Nanobody substitutions against arsenate reductase

Target, arsenate reductase: MKLYGIPNCNTVKKARTWLTKNHIDIPFHDFKKQGVSEELLKAWLKQVNWEKLVNRQGTTWRQLPDEAKAAVCDESSAIRLMLEKSSVIKRPVLEMDGKIILGFDEAIYQTLFRTK

Starting nanobody binder and first reference, numbered sequentially along its chain: EVQLLESGGGLVQPGGSLRLSCAASGFTSDSGLSSWVRQAPGKGPEWVSGIIEIFDKIYYARSVEGRFTISRDNSKNTLYLQMNSLRAEDTAVYYCAKSLVIVLGLDDDSFFHRGQGTLVTVSS

Here is the predicted structure of the unmutated complex.
């Protein structure tokens, strides 16, 4: 199991705080410090459509010029954007048993880690 | 094309029971999350219960745990929510939602498909 994200993001903080409170110690991958590889993104995009992986609600996306937003129209162009601006990637990403879960919800995390 | 049709809502007294159904068409069995979401008047949507299919796990919101039971009949492509010991705070429009990926925010991107909803009113 591994958690990916940007440590200063509020949703990532909520997830990490919940994990610590519940004594769950899993590796954290910081997108800004450790980067993002094309191979990782391709593996995730076998499970999720690129439109779900790109955070179009976030500041990084909204600050893009309209031409740059329009250029993101397929998997290849989305990968290029995410490699250049990792802040557009929805976060946190929880990797568990080869599958990814995007975002954080306390009840669902409780179920994923503790069957109760 | 994927379509969802919720049914089984209605007016019920506190302590009563209802069984909601969601008939699905165009779905594959490969979905990541099949769930019930509710939205009370004047409130944002909330997860009620779901089947996290890729991990074979069922979740319940704390507020409904022990009272609600989710189930599925794959031969009929139907998702169910048995609601027992209903309370006034369970009053909401209940939506069936299905997603091929597990996305945990309840924004526009959180729902790949959802129906029109079925109203549950719990009132004495």
């Amino acid at each position: 199991m591994k958690l990916y994200g940007i440590p200063n993001c509020n949703t990532v903080k909520k997830a990490r705080t919940w994990l610590t409170k519940n004594h769950i110690d899993i590796p954290f991958h910081d997108f800004k410090k450790q980067g993002v590889s094309e191979e990782l993104l391709k593996a995730w995009l076998k499970q999720v459509n690129w439109e779900k992986l790109v955070n179009r609600q976030g500041t990084t996306w909204r600050q893009l010029p309209d031409e740059a937003k329009a250029a993101v129209c397929d998997e290849s162009s989305a990968i290029r954007l995410m490699l250049e601006k990792s802040s557009v990637i929805k976060r946190p990403v929880l990797e568990m048993d080869g599958k990814i879960i995007l975002g954080f919800d306390e009840a669902i995390y409780q179920t994923l880690f503790r069957t109760k | 094309e994927v379509q969802l049709l919720e049914s089984g809502g209605g007016l019920v007294q506190p302590g009563g029971s209802l069984r909601l159904s969601c008939a699905a068409s165009g779905f594959t069995s490969d979905s990541g999350l099949s769930s019930w979401v509710r939205q009370a008047p004047g409130k944002g949507p909330e997860w009620v219960s779901g089947i996290i299919e890729i991990f074979d796990k069922i979740y319940y919101a704390r507020s409904v745990e022990g009272r609600f039971t989710i189930s599925r009949d794959n031969s009929k492509n139907t998702l169910y929510l048995q609601m027992n010991s209903l309370r006034a705070e369970d009053t909401a429009v209940y939506y069936c939602a299905k997603s091929l990926v597990i996305v945990l925010g309840l924004d526009d991107d959180s729902f790949f498909h959802r129906g029109q909803g079925t109203l549950v009113t719990v009132s004495s």

Every structure and binding outcome here is a computational prediction, and none comes from an assay.

Round 1. Would swapping the reference for the K57I variant give a better binder? Prediction: No, it is a setback. In the binder's CDR2 loop, K57 rests against target T111 and hydrogen-bonds to the backbone of target L112. The variant cannot be placed reliably on the target, perhaps because an isoleucine side chain offers no hydrogen bond. The reference keeps K57.

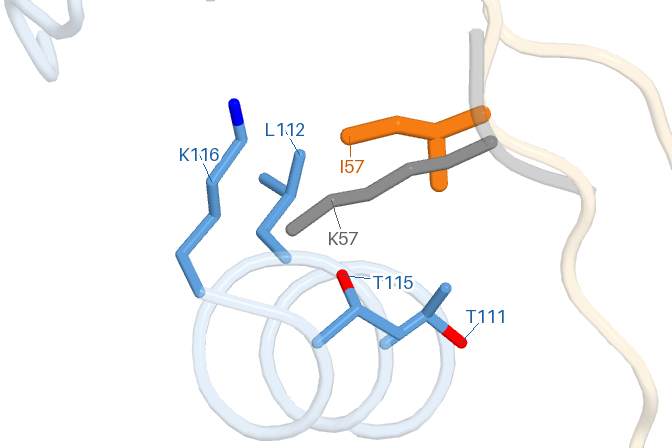
Binder substitution K57I, with the old side chain in gray, the new one in orange, and target T111, L112, T115 and K116 in blue. Throughout, dashed lines are the polar contacts of just the one model drawn; some don't hold up in repeat predictions, and the text doesn't count them.

Round 2. What happens to binding if I54L is introduced? Prediction: Binding stays about where it is. Either residue at this CDR2 position lies against target K99, and the variant adds a contact between binder F111 and target K90. The two side chains have the same size and similar hydrophobicity, which probably makes them interchangeable here. The reference is unchanged.

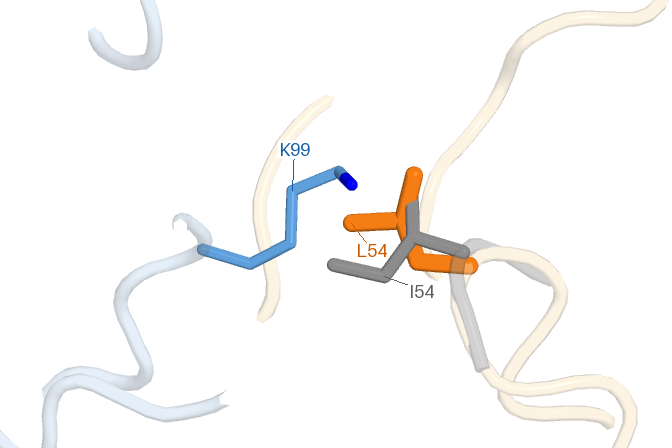
Binder substitution I54L beside target K99.

Round 3. Briefly, what does L104H do to binding? Prediction: It impairs it. L104, in the binder's CDR3 loop, nestles among target I101, G103, F104, D105, I108 and Y109, while its backbone hydrogen-bonds to that of target L102. With histidine, no dependable bound arrangement emerges. A polar ring plausibly suits this largely hydrophobic site less well, and leucine stays.

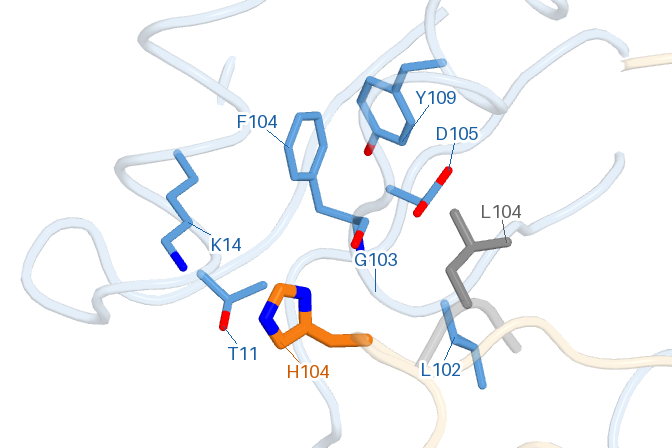
Binder substitution L104H, laid onto the reference pose, near target L102, G103, F104, D105 and Y109.

Round 4. Is there any binding penalty from Y59M with I102Y? Prediction: Yes, there is a penalty. Binder Y59 in CDR2 covers I108 and T111 on a target helix. Binder I102 in CDR3 touches target I101 and makes a backbone hydrogen bond with target L102, both on a strand. The variant's placement is uncertain. Losing one ring could uncover the helix, and adding the other could crowd the strand, but the effects cannot be separated. Neither substitution is kept.

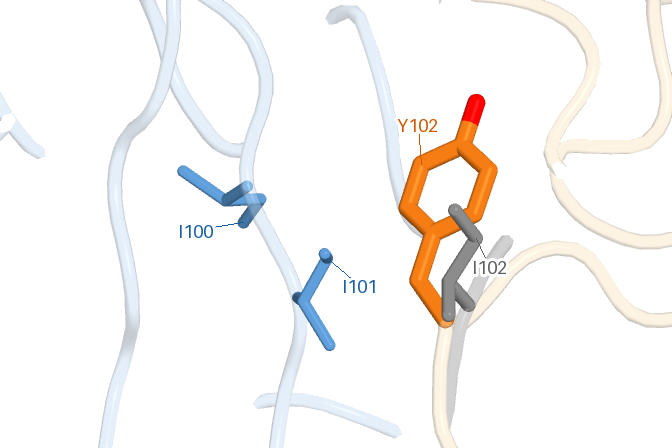
Binder substitution I102Y beside target I100 and I101.

Round 5. Can the variant with I54P and V101S out-bind the reference? Prediction: Yes, by a wide margin. Binder position 54 still touches target K99, and binder position 101 in CDR3 still touches target V48, so the contacts do not explain the gain. Proline may steady the CDR2 loop, and a small polar serine may suit its surroundings better than valine, but neither can be credited alone. Both enter the reference.

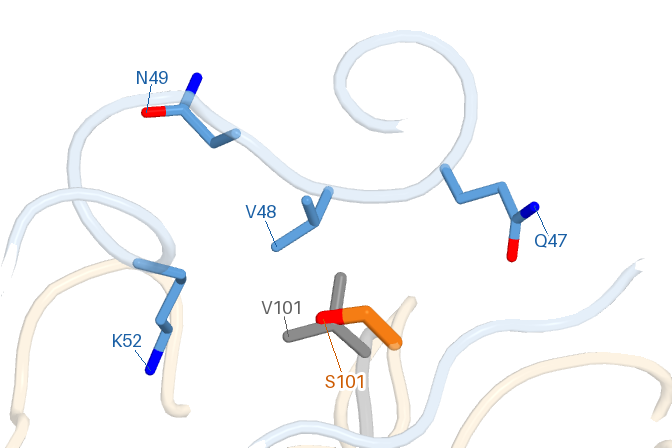
Binder substitution V101S near target Q47, V48, N49 and K52.

Round 6. True or false: with I102W and S110W, the nanobody no longer binds as well as the reference. Prediction: True, it binds far less well. In the reference, binder I102 lies along target I101 and L102, and binder S110, also in CDR3, hydrogen-bonds through its backbone to target K52. The variant has no convincing position on the target. Either bulky tryptophan might disturb the loop's fit, and both are dropped.

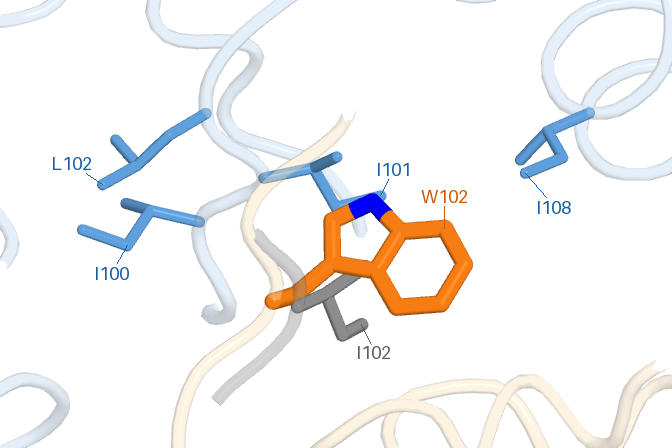
Binder substitution I102W with target I100, I101, L102 and I108.

Round 7. Would replacing the reference with the Y59Q variant improve binding? Prediction: No, it is a major setback. Binder Y59 lies across target I108 and T111, whereas the glutamine variant yields no trustworthy complex. A flexible, polar side chain probably cannot replace the broad surface that an aromatic ring presents to this helix. Y59 stays.

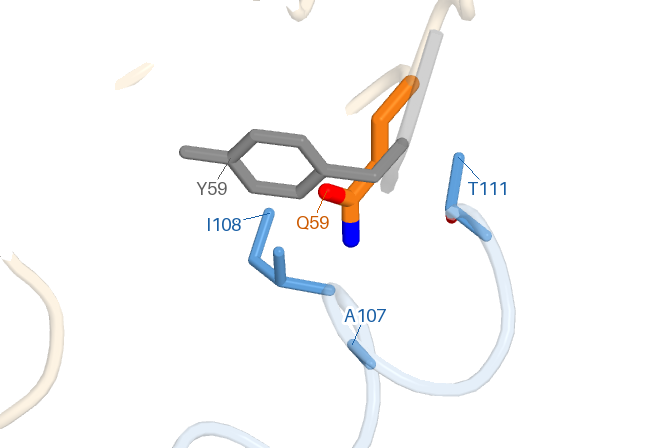
Binder substitution Y59Q beside target A107, I108 and T111.

Round 8. If K57I and V103W go in together, what happens to binding? Prediction: Binding decreases sharply. In the reference, binder K57 engages target T111 and L112, and binder V103 in CDR3 sits against target K52 and L102. The variant's contacts cannot be assigned with confidence. K57I is unfavorable by itself in round 1, and tryptophan may add crowding, though its share is unknown. Neither is carried forward.

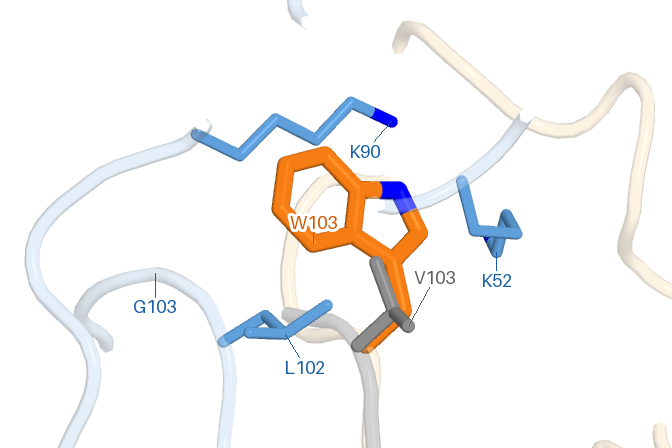
Binder substitution V103W among target K52, K90, L102 and G103.

Round 9. In short, how does V103G affect binding? Prediction: It impairs it severely. Binder V103 leans on target K52 and L102, but glycine only grazes target L102 and G103. The binder shifts, and its W47, F55 and L104 lose contact with target I108, D97 and I101, respectively, while its I52 reaches target I108. Removing the side chain probably leaves a gap and loosens CDR3 between the two residues that hydrogen-bond to the target strand. V103 stays.

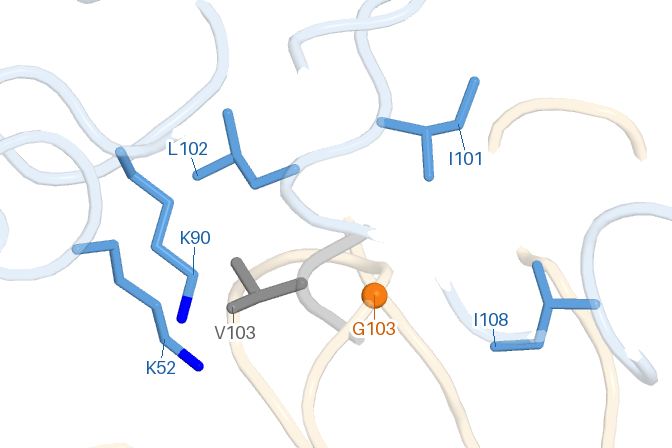
Binder substitution V103G with target K52, K90, I101, L102 and I108.

Round 10. Does L100S carry any binding penalty? Prediction: None, it is a bonus. This CDR3 position only brushes target Q47, before and after, so direct contacts do not account for the gain. Serine may simply be more comfortable where leucine has little target surface to bury itself against. L100S joins I54P and V101S in the reference.

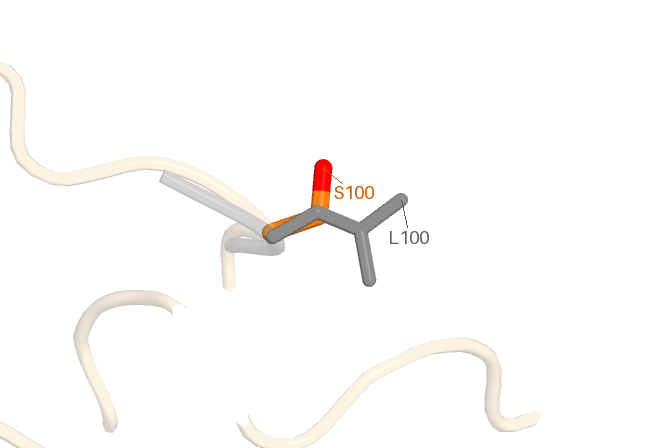
Binder substitution L100S, with no target residue close enough to be drawn.

Round 11. Can the F55L variant bind more tightly than the reference? Prediction: No, it falls far short. Binder F55 in CDR2 spans target M96, D97, K99, I101 and L112. Leucine reaches only target K99, and binder I52 also loses touch with target T111. Hydrophobicity alone seems insufficient here, since it apparently takes the ring's breadth to bridge the target's strands and helix. F55 is retained.

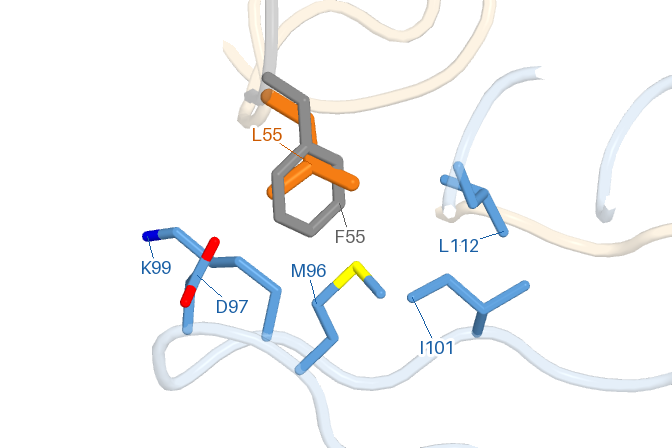
Binder substitution F55L among target M96, D97, K99, I101 and L112.

Round 12. True or false: L104K leaves the nanobody binding less well than the reference. Prediction: True, and by a large margin. Lysine forms a salt bridge with target D105 and still touches target I108, but gives up leucine's other contacts, including the backbone hydrogen bond to target L102. The binder moves, gaining some contacts, such as a backbone hydrogen bond from its P54 to target K99, while its W47, F55 and S101 part from target I108, D97 and V48, respectively. The charge pair apparently cannot repay the lost hydrophobic fit and backbone pairing. L104 stays.

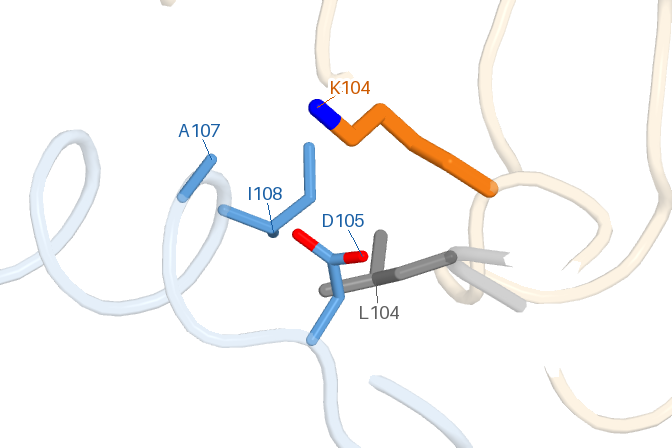
Binder substitution L104K, with the old binder laid onto the new pose, near target D105, A107 and I108.

Round 13. Would trading the reference for the F112D variant give a better binder? Prediction: Yes, it is an improvement. Binder F112 in CDR3 makes only glancing contact with target K52, whereas aspartate forms a salt bridge with it. Binder D109 also gains a salt bridge with target R56. Negative charge appears to complement these basic residues better than a little-used aromatic ring. F112D becomes part of the reference.

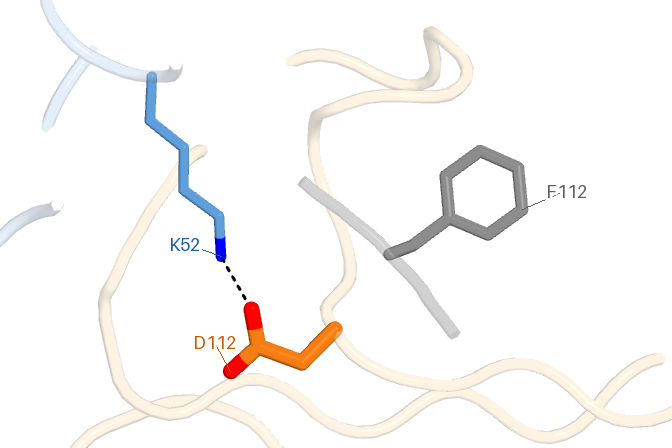
Binder substitution F112D, with the old binder laid onto the new pose, beside target K52.

Round 14. What happens to binding when S101T and I102V are introduced? Prediction: Binding decreases. In the current reference, binder S101 touches target V48 and hydrogen-bonds to target K52, and threonine keeps only the first contact. Binder V102 preserves isoleucine's contacts with target I101 and L102. Elsewhere, binder V103 leaves target K52, and binder D109 exchanges its salt bridge with target R56 for hydrogen bonds to target K52 and Q57. This rearranged polar network may be the cost, but neither substitution is tested alone. Both are set aside.

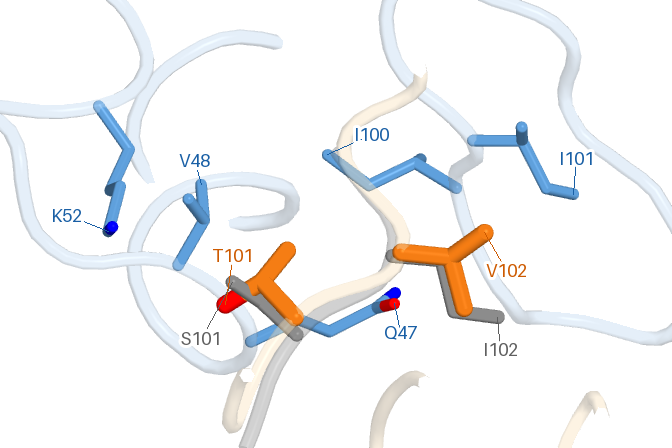
Binder substitutions S101T and I102V with target Q47, V48, K52, I100 and I101.

Round 15. Briefly, what does S101W mean for binding? Prediction: It impairs it greatly. Tryptophan spreads over target Q47, V48, N49 and K52 but lacks serine's hydrogen bond to that lysine. Binder V103 again leaves target K52, and binder D109 trades its salt bridge with target R56 for a backbone hydrogen bond to target K52. Touching more of the target seems to matter less here than preserving the polar network. S101 stays.

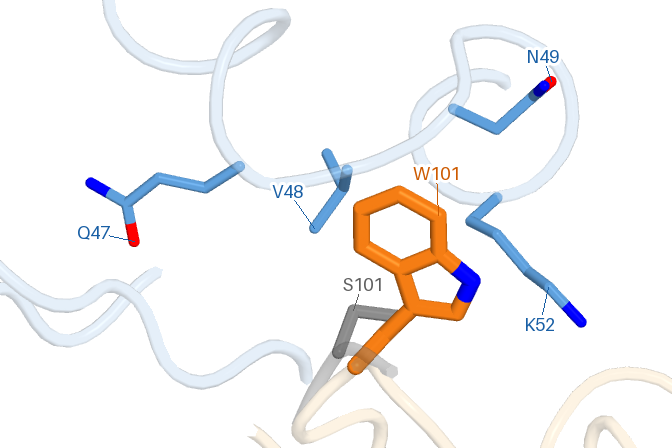
Binder substitution S101W against target Q47, V48, N49 and K52.

Round 16. Is there a binding penalty for combining F55G and I102V? Prediction: Yes, a heavy one. Glycine removes the binder ring that covers target M96, D97, K99, I101 and L112, and valine shortens the side chain facing target I101. No reliable complex results. Round 11 makes the missing ring a likely contributor, although I102V may share the blame. The reference stands.

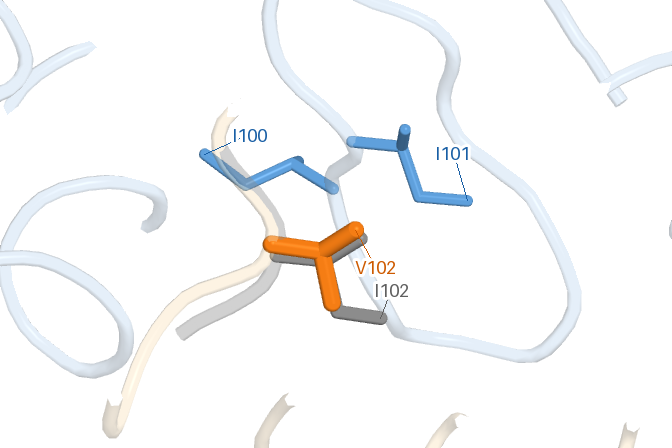
Binder substitution I102V beside target I100 and I101.

Round 17. Can the I52Y variant out-bind the reference? Prediction: No, it falls a long way short. Binder I52 in CDR2 fits against T111 and L112 on the target helix. With tyrosine, the binding geometry is unresolved, possibly because the larger ring has too little room there. I52 is kept.

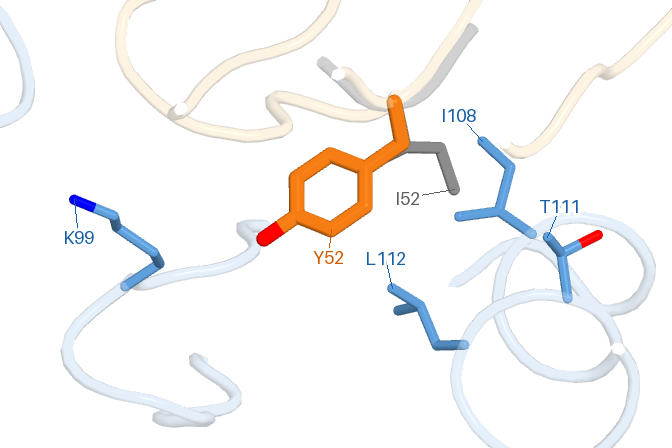
Binder substitution I52Y near target K99, I108, T111 and L112.

Round 18. True or false: with F55R and L104I, the nanobody no longer matches the reference in binding. Prediction: True, it binds much less well. Binder F55 and L104 both touch target I101 and occupy largely hydrophobic patches, one including target M96 and L112, the other target F104, I108 and Y109. The variant cannot be positioned with any certainty. Arginine brings charge to the first patch and isoleucine brings different branching to the second, so either could spoil the fit. Neither is adopted.

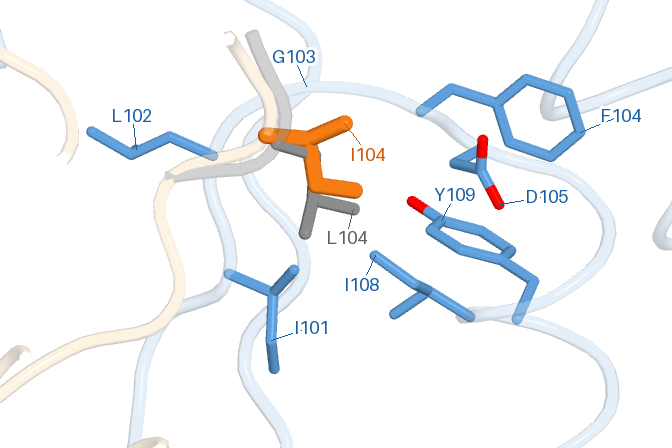
Binder substitution L104I among target I101, L102, G103, F104, D105, I108 and Y109.

The best design overall is the reference from round 13, which carries I54P, L100S, V101S and F112D. It is predicted to bind far better than the starting nanobody, and its interface is modelled with confidence.

Final sequence: EVQLLESGGGLVQPGGSLRLSCAASGFTSDSGLSSWVRQAPGKGPEWVSGIIEPFDKIYYARSVEGRFTISRDNSKNTLYLQMNSLRAEDTAVYYCAKSSSIVLGLDDDSFDHRGQGTLVTVSS

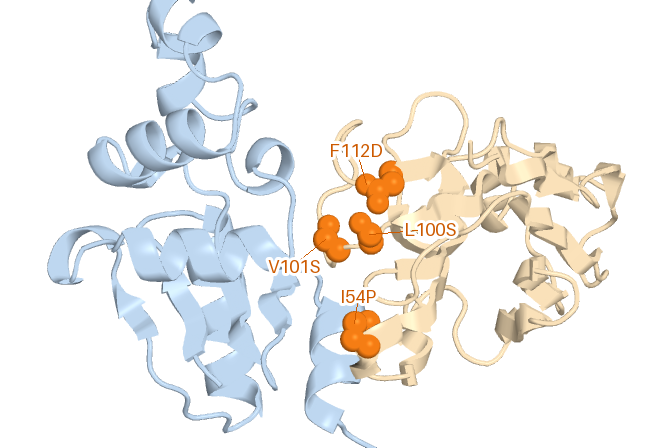
The whole final complex, with the target in pale blue, the binder in pale orange and the side chains that differ from the start as orange spheres.

What does this target want from a binder? The predictions favor a closely fitted hydrophobic center over the target's K99 to L102 strand and the neighboring helix bearing I108, T111 and L112. In the binder's CDR3, that means medium-sized aliphatic side chains at I102, V103 and L104, with positions 102 and 104 making backbone hydrogen bonds to target L102. In its CDR2, it means aromatic rings at F55 and Y59, a compact hydrophobic I52, and a hydrogen-bond donor at K57. The binder's framework adds W47 against target I108 and R62 against target E106 and Q110, though neither is varied here.

Around that center, the predictions favor small polar serines at binder positions 100 and 101, and acidic side chains at binder positions 109 and 112, facing target R56 and K52. Binder position 54 accepts isoleucine or leucine, and proline is favored in combination with S101. The variants predicted to bind worse suggest what to avoid: adding bulky rings at binder positions 52 and 101 to 103, stripping the side chain from 103, removing the rings at 55 or 59, making 57 nonpolar, or putting a polar or charged residue at 104, even one that gains a salt bridge. The case against bulk at 102 and 103 is less certain, because it rests on paired substitutions.